Tuning a minibinder against a ChsH2 OB-fold protein

The target is a ChsH2 C-terminal OB-fold domain-containing protein from Alphaproteobacteria, possibly just one domain of it. The site lies mainly on its strands, where serines sit beside hydrophobic side chains, with several arginines nearby.

Target sequence: MFKETIDVPGPDRIYRNYLEAGEIRIQRCKASSEYFFPPRLISPRNRSRDWEWVEISGCGVIYSASVVRRKPERGGDYSIVLVDLDEGVRMMSTMTDVASAEVAIGQRVHLGIGDFDGEKAVVLKIAKHDGEAS

The starting binder, 73 residues long: SRFYELLEASAEEVYRTGEARRVLKEKGDDAAVRVAKRLIIKGAKEKDPDVEVELSIPLARFVFREVLRRYEQ

Predicted starting complex, target first:
């Protein structure tokens, strides 16, 4: 007998809910210990449904950068980057502390949570050496 | 909305028209990605004339493959 419930959120909704709670979590297959992204019902490598949400440290390296140019009144230019996370997944994001034209491939970055159009999203900032002033 | 929503919308339209998928079959991945890049940029401009996208090949490949995976699982 099924009990009456509110809709169970899918993986994409759960990911966004974590962001809204101030947490960056991605999925990791329990059998293989491999992380995967974007959010999915099945681990892509072994097709397992047995995965878990893991809070990540949020470090990675810029793999590619593109620019969307728009007028300042529309919000101005922004970068769209691919970042390779230390966990072994690739994510699309944007850098918030570097002009869009000055994003460097190979730059070490750390993930944070920013607001875009009223929604929480992962954003990136240049990673600085521990304890060193810039 | 997400900051990459324009690119994703354009890439989905590019997928539906079939040209990039036809090139993929006939000429391989690199040729298809070059076509997809060109069409994604064009479609983004059509959807938002006030925007100009300077799209890299790696990002075009990433977005095109993501749409393929979504629709041709």
């Amino acid at each position: 007998m099924f009990k009456e419930t509110i809709d169970v959120p899918g993986p994409d909704r759960i990911y966004r809910n974590y962001l809204e709670a101030g947490e960056i979590r991605i999925q990791r297959c329990k059998a293989s210990s491999e992380y995967f992204f974007p959010p999915r019902l099945i681990s892509p490598r072994n097709r397992s449904r047995d995965w878990e949400w893991v809070e990540i440290s949020g470090c990675g390296v810029i793999y590619s950068a593109s620019v969307v140019r728009r007028k300042p009144e529309r919000g101005g230019d922004y970068s769209i980057v691919l970042v390779d996370l230390d966990e072994g997944v690739r994510m699309m994001s944007t850098m918030t502390d570097v002009a869009s034209a000055e994003v460097a491939i190979g730059q070490r970055v750390h993930l944070g949570i920013g607001d875009f159009d009223g929604e929480k999203a992962v954003v990136l900032k240049i990673a600085k050496h521990d304890g060193e002033a810039s | 909305s997400r900051f990459y929503e324009l690119l994703e919308a354009s890439a989905e339209e590019v997928y539906r028209t079939g040209e990039a998928r036809r090139v993929l079959k006939e000429k391989g991945d690199d040729a298809a990605v070059r076509v997809a890049k060109r069409l994604i940029i064009k479609g983004a401009k059509e959807k938002d004339p006030d925007v100009e996208v300077e799209l890299s090949i790696p990002l075009a490949r990433f977005v095109f493959r993501e749409v393929l995976r979504r629709y041709e699982q």

All structures here are predicted, and every verdict on binding comes from scoring their interfaces, not from measurement. Each candidate is made from the working design, the best so far, and mutations always refer to the binder.

1. Binder R69, in helix 4, sits close to the like charge of target R40. What does R69→F do? Predicted affinity increases, and F69 enters the working design. The ring packs against target R40 and P44, probably replacing repulsion with a useful contact.

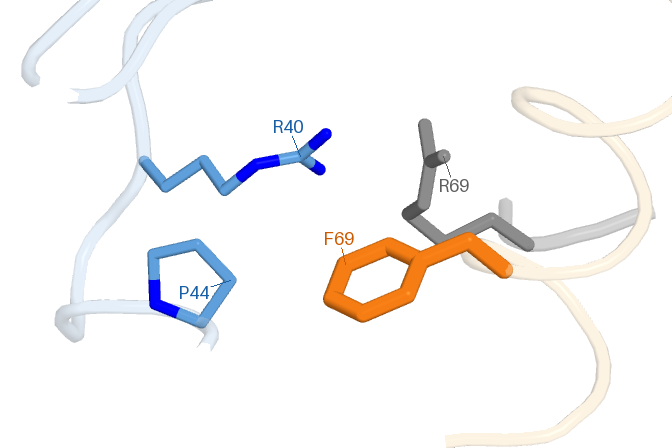
R69→F beside target R40 and P44, with the old side chain gray, the new one orange and target residues blue. The close-ups each come from a single predicted structure, whose polar contacts are dashed; a bond that most other predictions lack is treated as absent in the text.

2. Binder E5 in helix 1 has no steady partner, and loop residue L55 only grazes target S66. How does E5→D/L55→E fare? It is inferior by the score and is dropped. The E55 backbone hydrogen-bonds to target S66, but binder S56 loses its bonds to that serine, and binder D50 loses its salt bridge to target R74. D5 also lies near the like charge of target D117, so either mutation could be responsible.

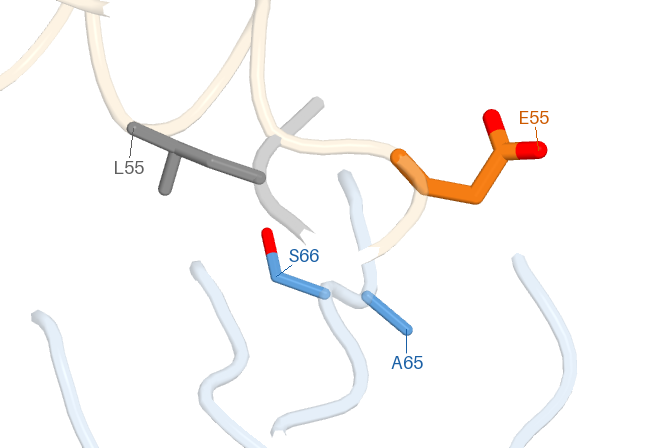
L55→E near target A65 and S66, with the old binder laid onto the new pose.

3. What follows from the charge reversals E8→K/R65→E, given that E8 rests on target M92 and R65 has no lasting target contact? Predicted affinity decreases sharply, and the working design stands. Neither new side chain steadily touches the target. The lost packing may contribute, but the contacts do not explain so large a fall.

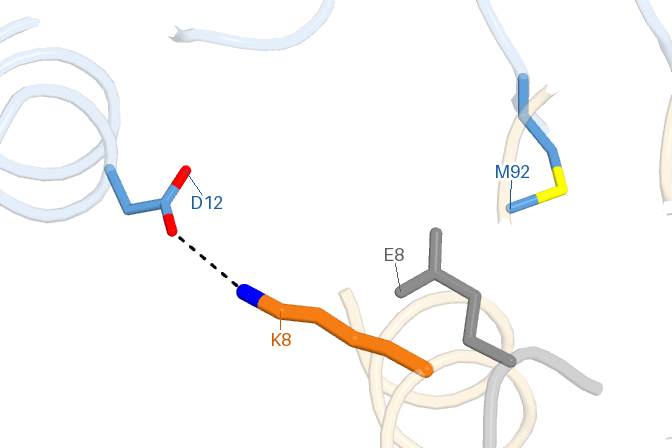
E8→K with target D12 and M92.

4. In binder helix 4, P58 lies against target Y63 and S64, and F69 against target R40 and P44. Where does P58→L/F69→N lead? To a candidate inferior by the score, which is set aside. L58 keeps the proline's partners, while N69 makes no steady contact and binder E66 leaves target P38. Binder S56 gains a hydrogen bond to target S64. Losing the ring is a plausible cost, though it is not isolated.

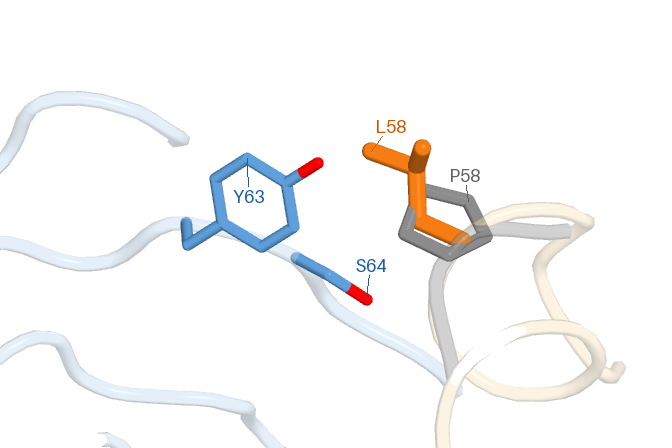
P58→L beside target Y63 and S64.

5. Binder F3, in the opening loop, touches target Y78, I80, M92, S93, T94 and F116, while L59 in helix 4 packs against target I80, L82 and M92. What comes of F3→P/L59→D? Predicted affinity increases, and both mutations are carried forward. P3 retains only target T94 and F116. D59 still touches target M92 and hydrogen-bonds to the S64 and S66 side chains and the S66 backbone, while binder S56 gains a bond to the target A65 backbone. A carboxylate suits these donors and may outweigh the lost packing, although neither mutation is tested alone.

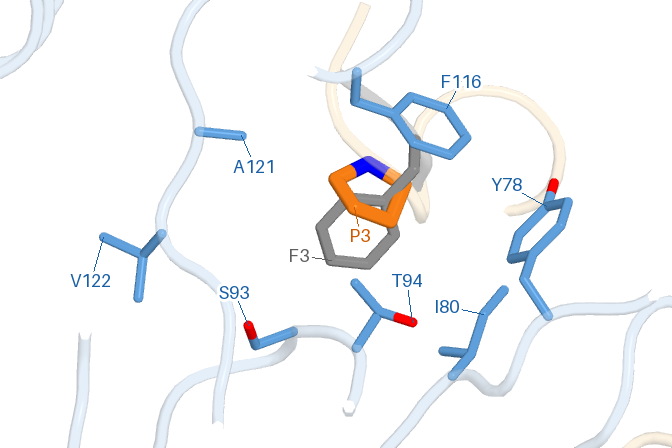
F3→P among target Y78, I80, S93, T94, F116, A121 and V122.

6. Binder Y4 in helix 1 contacts target I80 and M92, and F62 in helix 4 covers target L82, R90 and M92. How does Y4→E/F62→Y compare? It is superior by the score and becomes the working design. E4 keeps target M92, and Y62 keeps the phenylalanine's partners. Binder S1 gains a backbone bond with target F116, and binder R2 and V51 pack against target A121 and R70 respectively, though the bond to target A65 goes. The benefit may lie in these surrounding adjustments and cannot be assigned to either mutation.

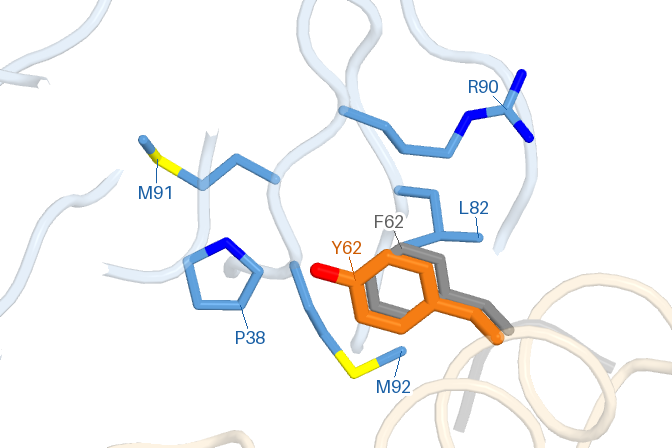
F62→Y with target P38, L82, R90, M91 and M92.

7. Binder D59 bonds to target S64 and S66, while E66, further along helix 4, touches target P38 and forms a salt bridge with R40. What happens with D59→F/E66→Q? Predicted affinity decreases greatly, so neither is kept. F59 packs against target S66, I80, V81, L82 and M92, and Q66 hydrogen-bonds to target R40. Binder S1 and S56 switch hydrogen-bond partners, and binder V53 leaves target V68. Wider packing apparently cannot repay the loss of the aspartate's bonds and the salt bridge together.

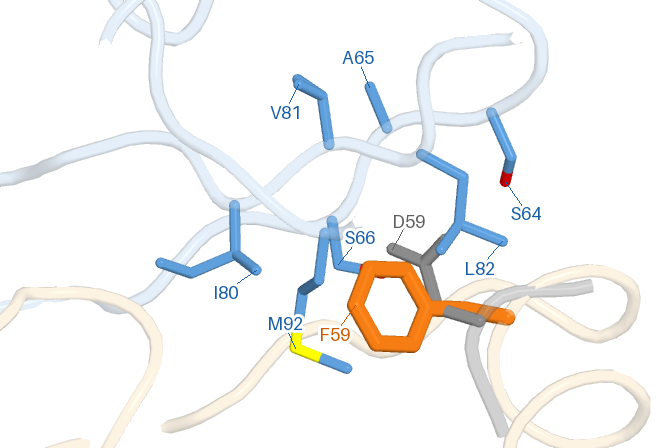
D59→F among target S64, A65, S66, I80, V81, L82 and M92.

8. Binder E52, in strand 1, pairs its backbone with that of target R69. Does E52→Q matter? Predicted affinity is about the same, and E52 stays. Glutamine makes the same main-chain bond, which presumably needs no side-chain charge.

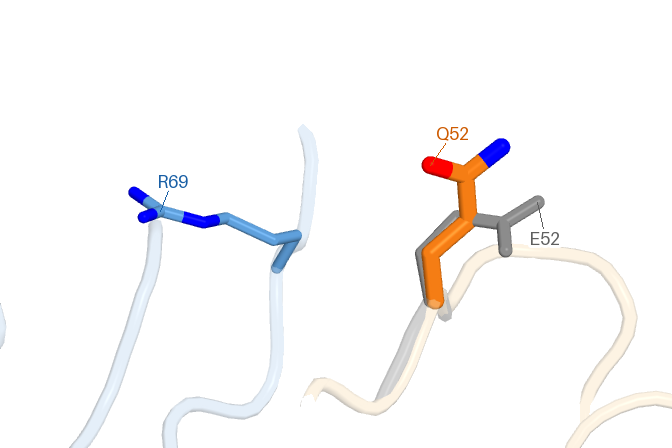
E52→Q beside target R69.

9. Binder F69 rests on target R40 and P44. What does adding a hydroxyl through F69→Y do? The candidate is level by the score, so F69 remains. Y69 keeps target R40 but not P44, suggesting that a ring against the arginine is the more useful feature.

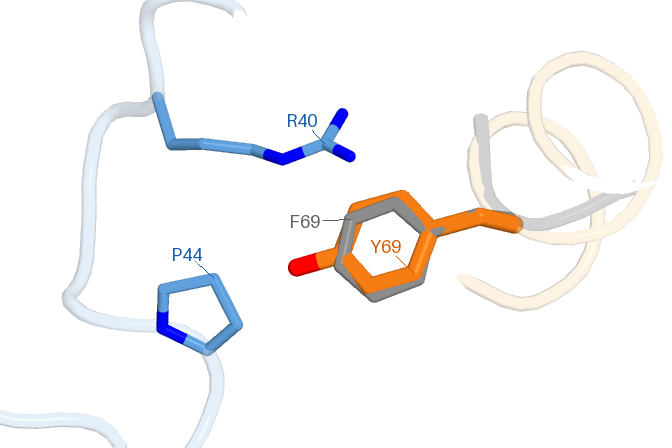
F69→Y beside target R40 and P44.

10. Binder loop residue D50 forms a salt bridge with target R74, and Y62 lies across target L82, R90 and M92. How does D50→N/Y62→Q turn out? It is far inferior by the score and is discarded. The binder cannot be placed reliably, so no new contacts can be read. Removing the charge, the ring or both may be the cause.

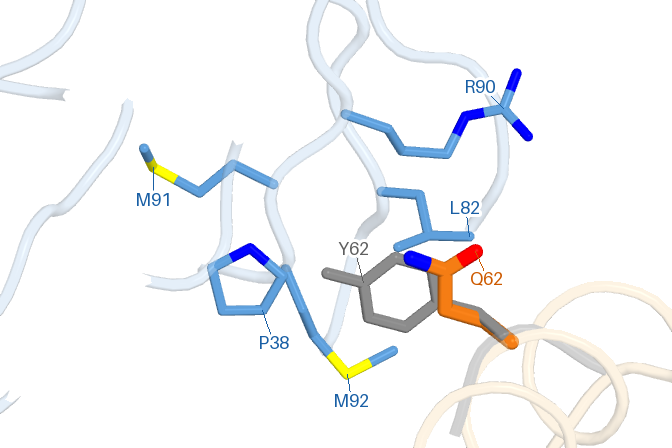
Y62→Q laid onto the earlier design's pose, with target P38, L82, R90, M91 and M92.

11. With binder D59 bonded to target S64 and S66, and Y62 on target L82, R90 and M92, what does D59→F/Y62→A bring? A large decrease in predicted affinity, leaving the working design unchanged. F59 packs broadly and bonds to target S64 through its backbone, but A62 touches only target Y63, and binder V51 leaves target R70. A ring at 59 seems unable to replace both the carboxylate and the ring at 62.

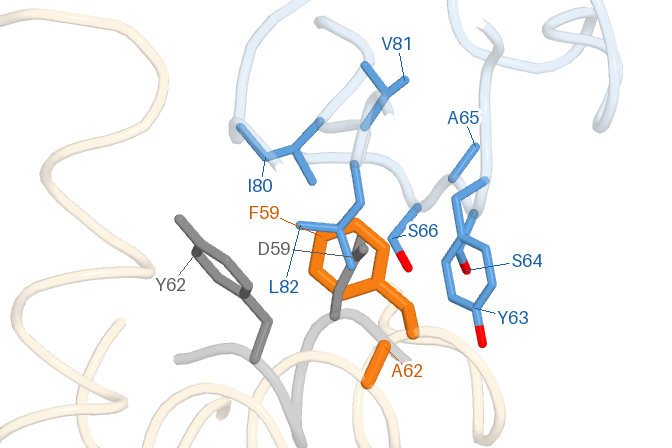
D59→F/Y62→A with target Y63, S64, A65, S66, I80, V81 and L82.

12. Binder L55 only brushes target S66. Does L55→M change anything? Predicted affinity holds roughly steady, and L55 is retained. Methionine makes equally slight contact, which probably explains the tolerance. Binder E4 picks up target I80 without evident benefit.

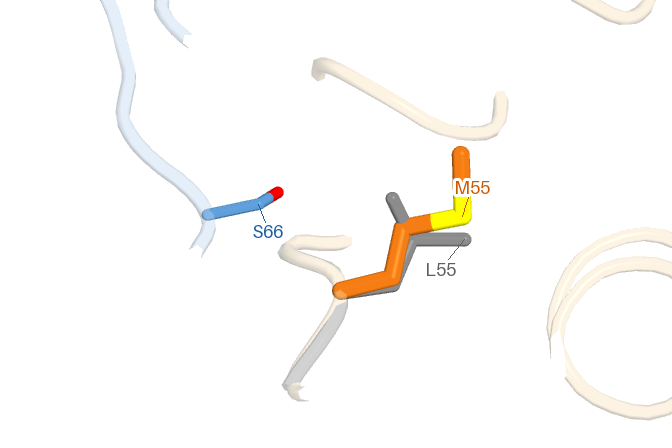
L55→M near target S66.

13. What about E52→N, which shortens and neutralizes the residue whose backbone pairs with target R69? The candidate is comparable by the score and is not adopted. The backbone bond persists, again suggesting that the main chain does the work here.

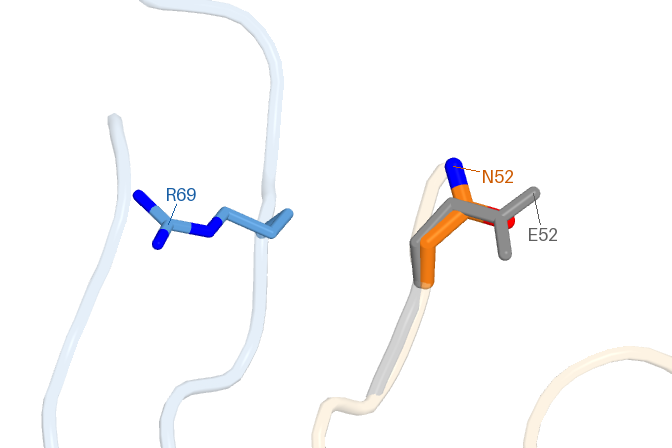
E52→N beside target R69.

14. Binder D50 packs against target R74 and pairs with its charge, while E52 bonds to the target R69 backbone. What is the effect of D50→E/E52→Q? Predicted affinity is essentially unchanged, and the working design stays. E50 gives up the packing but keeps the salt bridge, and Q52 keeps the backbone bond. Either acid appears able to reach the flexible arginine.

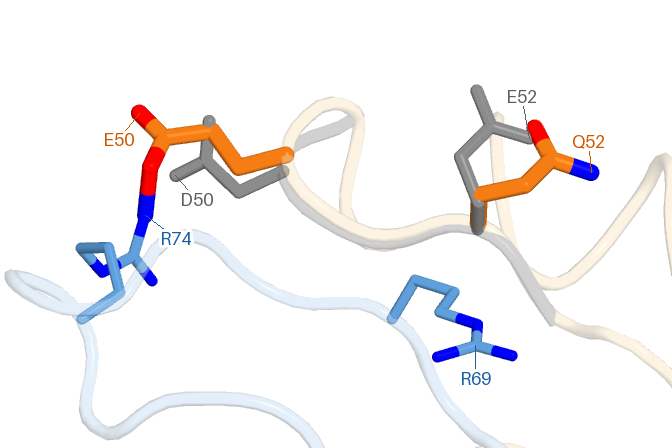
D50→E/E52→Q with target R69 and R74.

15. Binder E52 pairs with the target R69 backbone, and D59 accepts hydrogen bonds from target S64 and S66. How does E52→D/D59→K do? It is far inferior by the score and is not kept. No trustworthy bound arrangement emerges. Lysine is the likelier cause, since its charged amine cannot accept those bonds and position 52 tolerates other changes, but D52 is never tested alone.

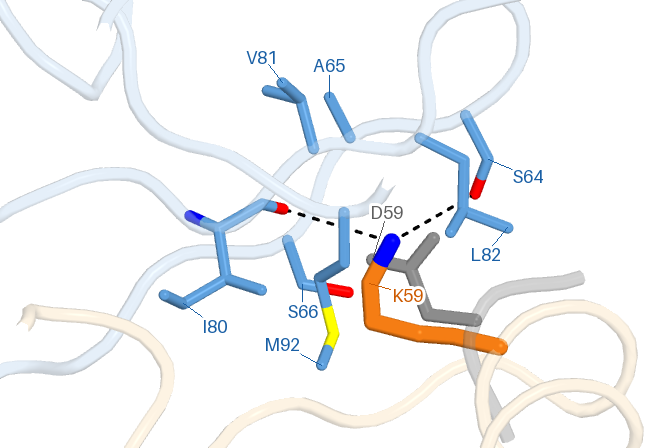
D59→K with target S64, A65, S66, I80, V81, L82 and M92.

16. Binder D59 engages the target serines, and Y62 covers target L82, R90 and M92. What if both become phenylalanine, in D59→F/Y62→F? Predicted affinity decreases, and the pair is dropped. F59 packs against target I80, L82 and M92, and F62 against target L82 and R90. Binder E8 gains target M92, but binder S1, V53 and S56 lose contacts with target F116, V68 and S66 respectively. Since a ring remains at 62, the missing aspartate bonds are a likely cost.

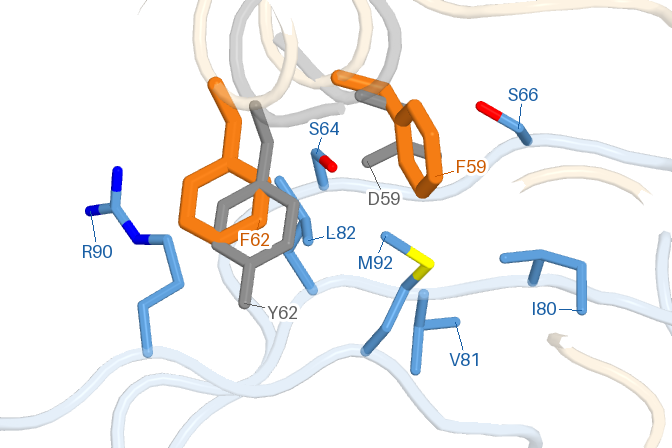
D59→F/Y62→F with target S64, S66, I80, V81, L82, R90 and M92.

The best design overall is candidate 6, carrying F3→P/Y4→E/L59→D/F62→Y/R69→F. It is far superior to the start by the score, and its interface is predicted with confidence.

Final sequence: SRPEELLEASAEEVYRTGEARRVLKEKGDDAAVRVAKRLIIKGAKEKDPDVEVELSIPDARYVFREVLFRYEQ

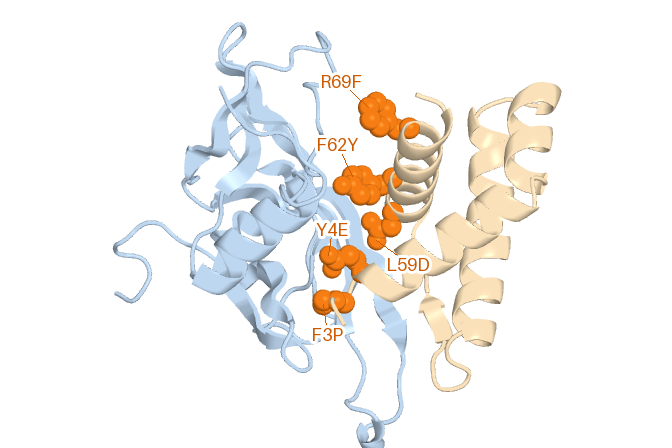
The final complex, with the target pale blue, the binder pale orange and side chains that differ from the start as orange spheres.

The predictions favor a binder whose helix 4 mixes polar and aromatic contacts: aspartate at 59 for target S64 and S66, a ring at 62 for target L82, R90 and M92, and phenylalanine or tyrosine at 69 for target R40. Acids at binder 50 and 66 complement target R74 and R40. Of these preferences, only that at 69 rests on single mutations.

Binder 52 and 54 pair backbones with target R69 and V67, binder S56 bonds to target S66, and the opening loop rests on target Y78, T94 and F116. Position 52 accepts glutamate, glutamine or asparagine, and 55 accepts leucine or methionine. The predictions argue against arginine at binder 69 and, on the evidence of paired mutations, against phenylalanine or lysine at 59, removing the rings at 62 or 69, and reversing the charges at 8 and 65 together.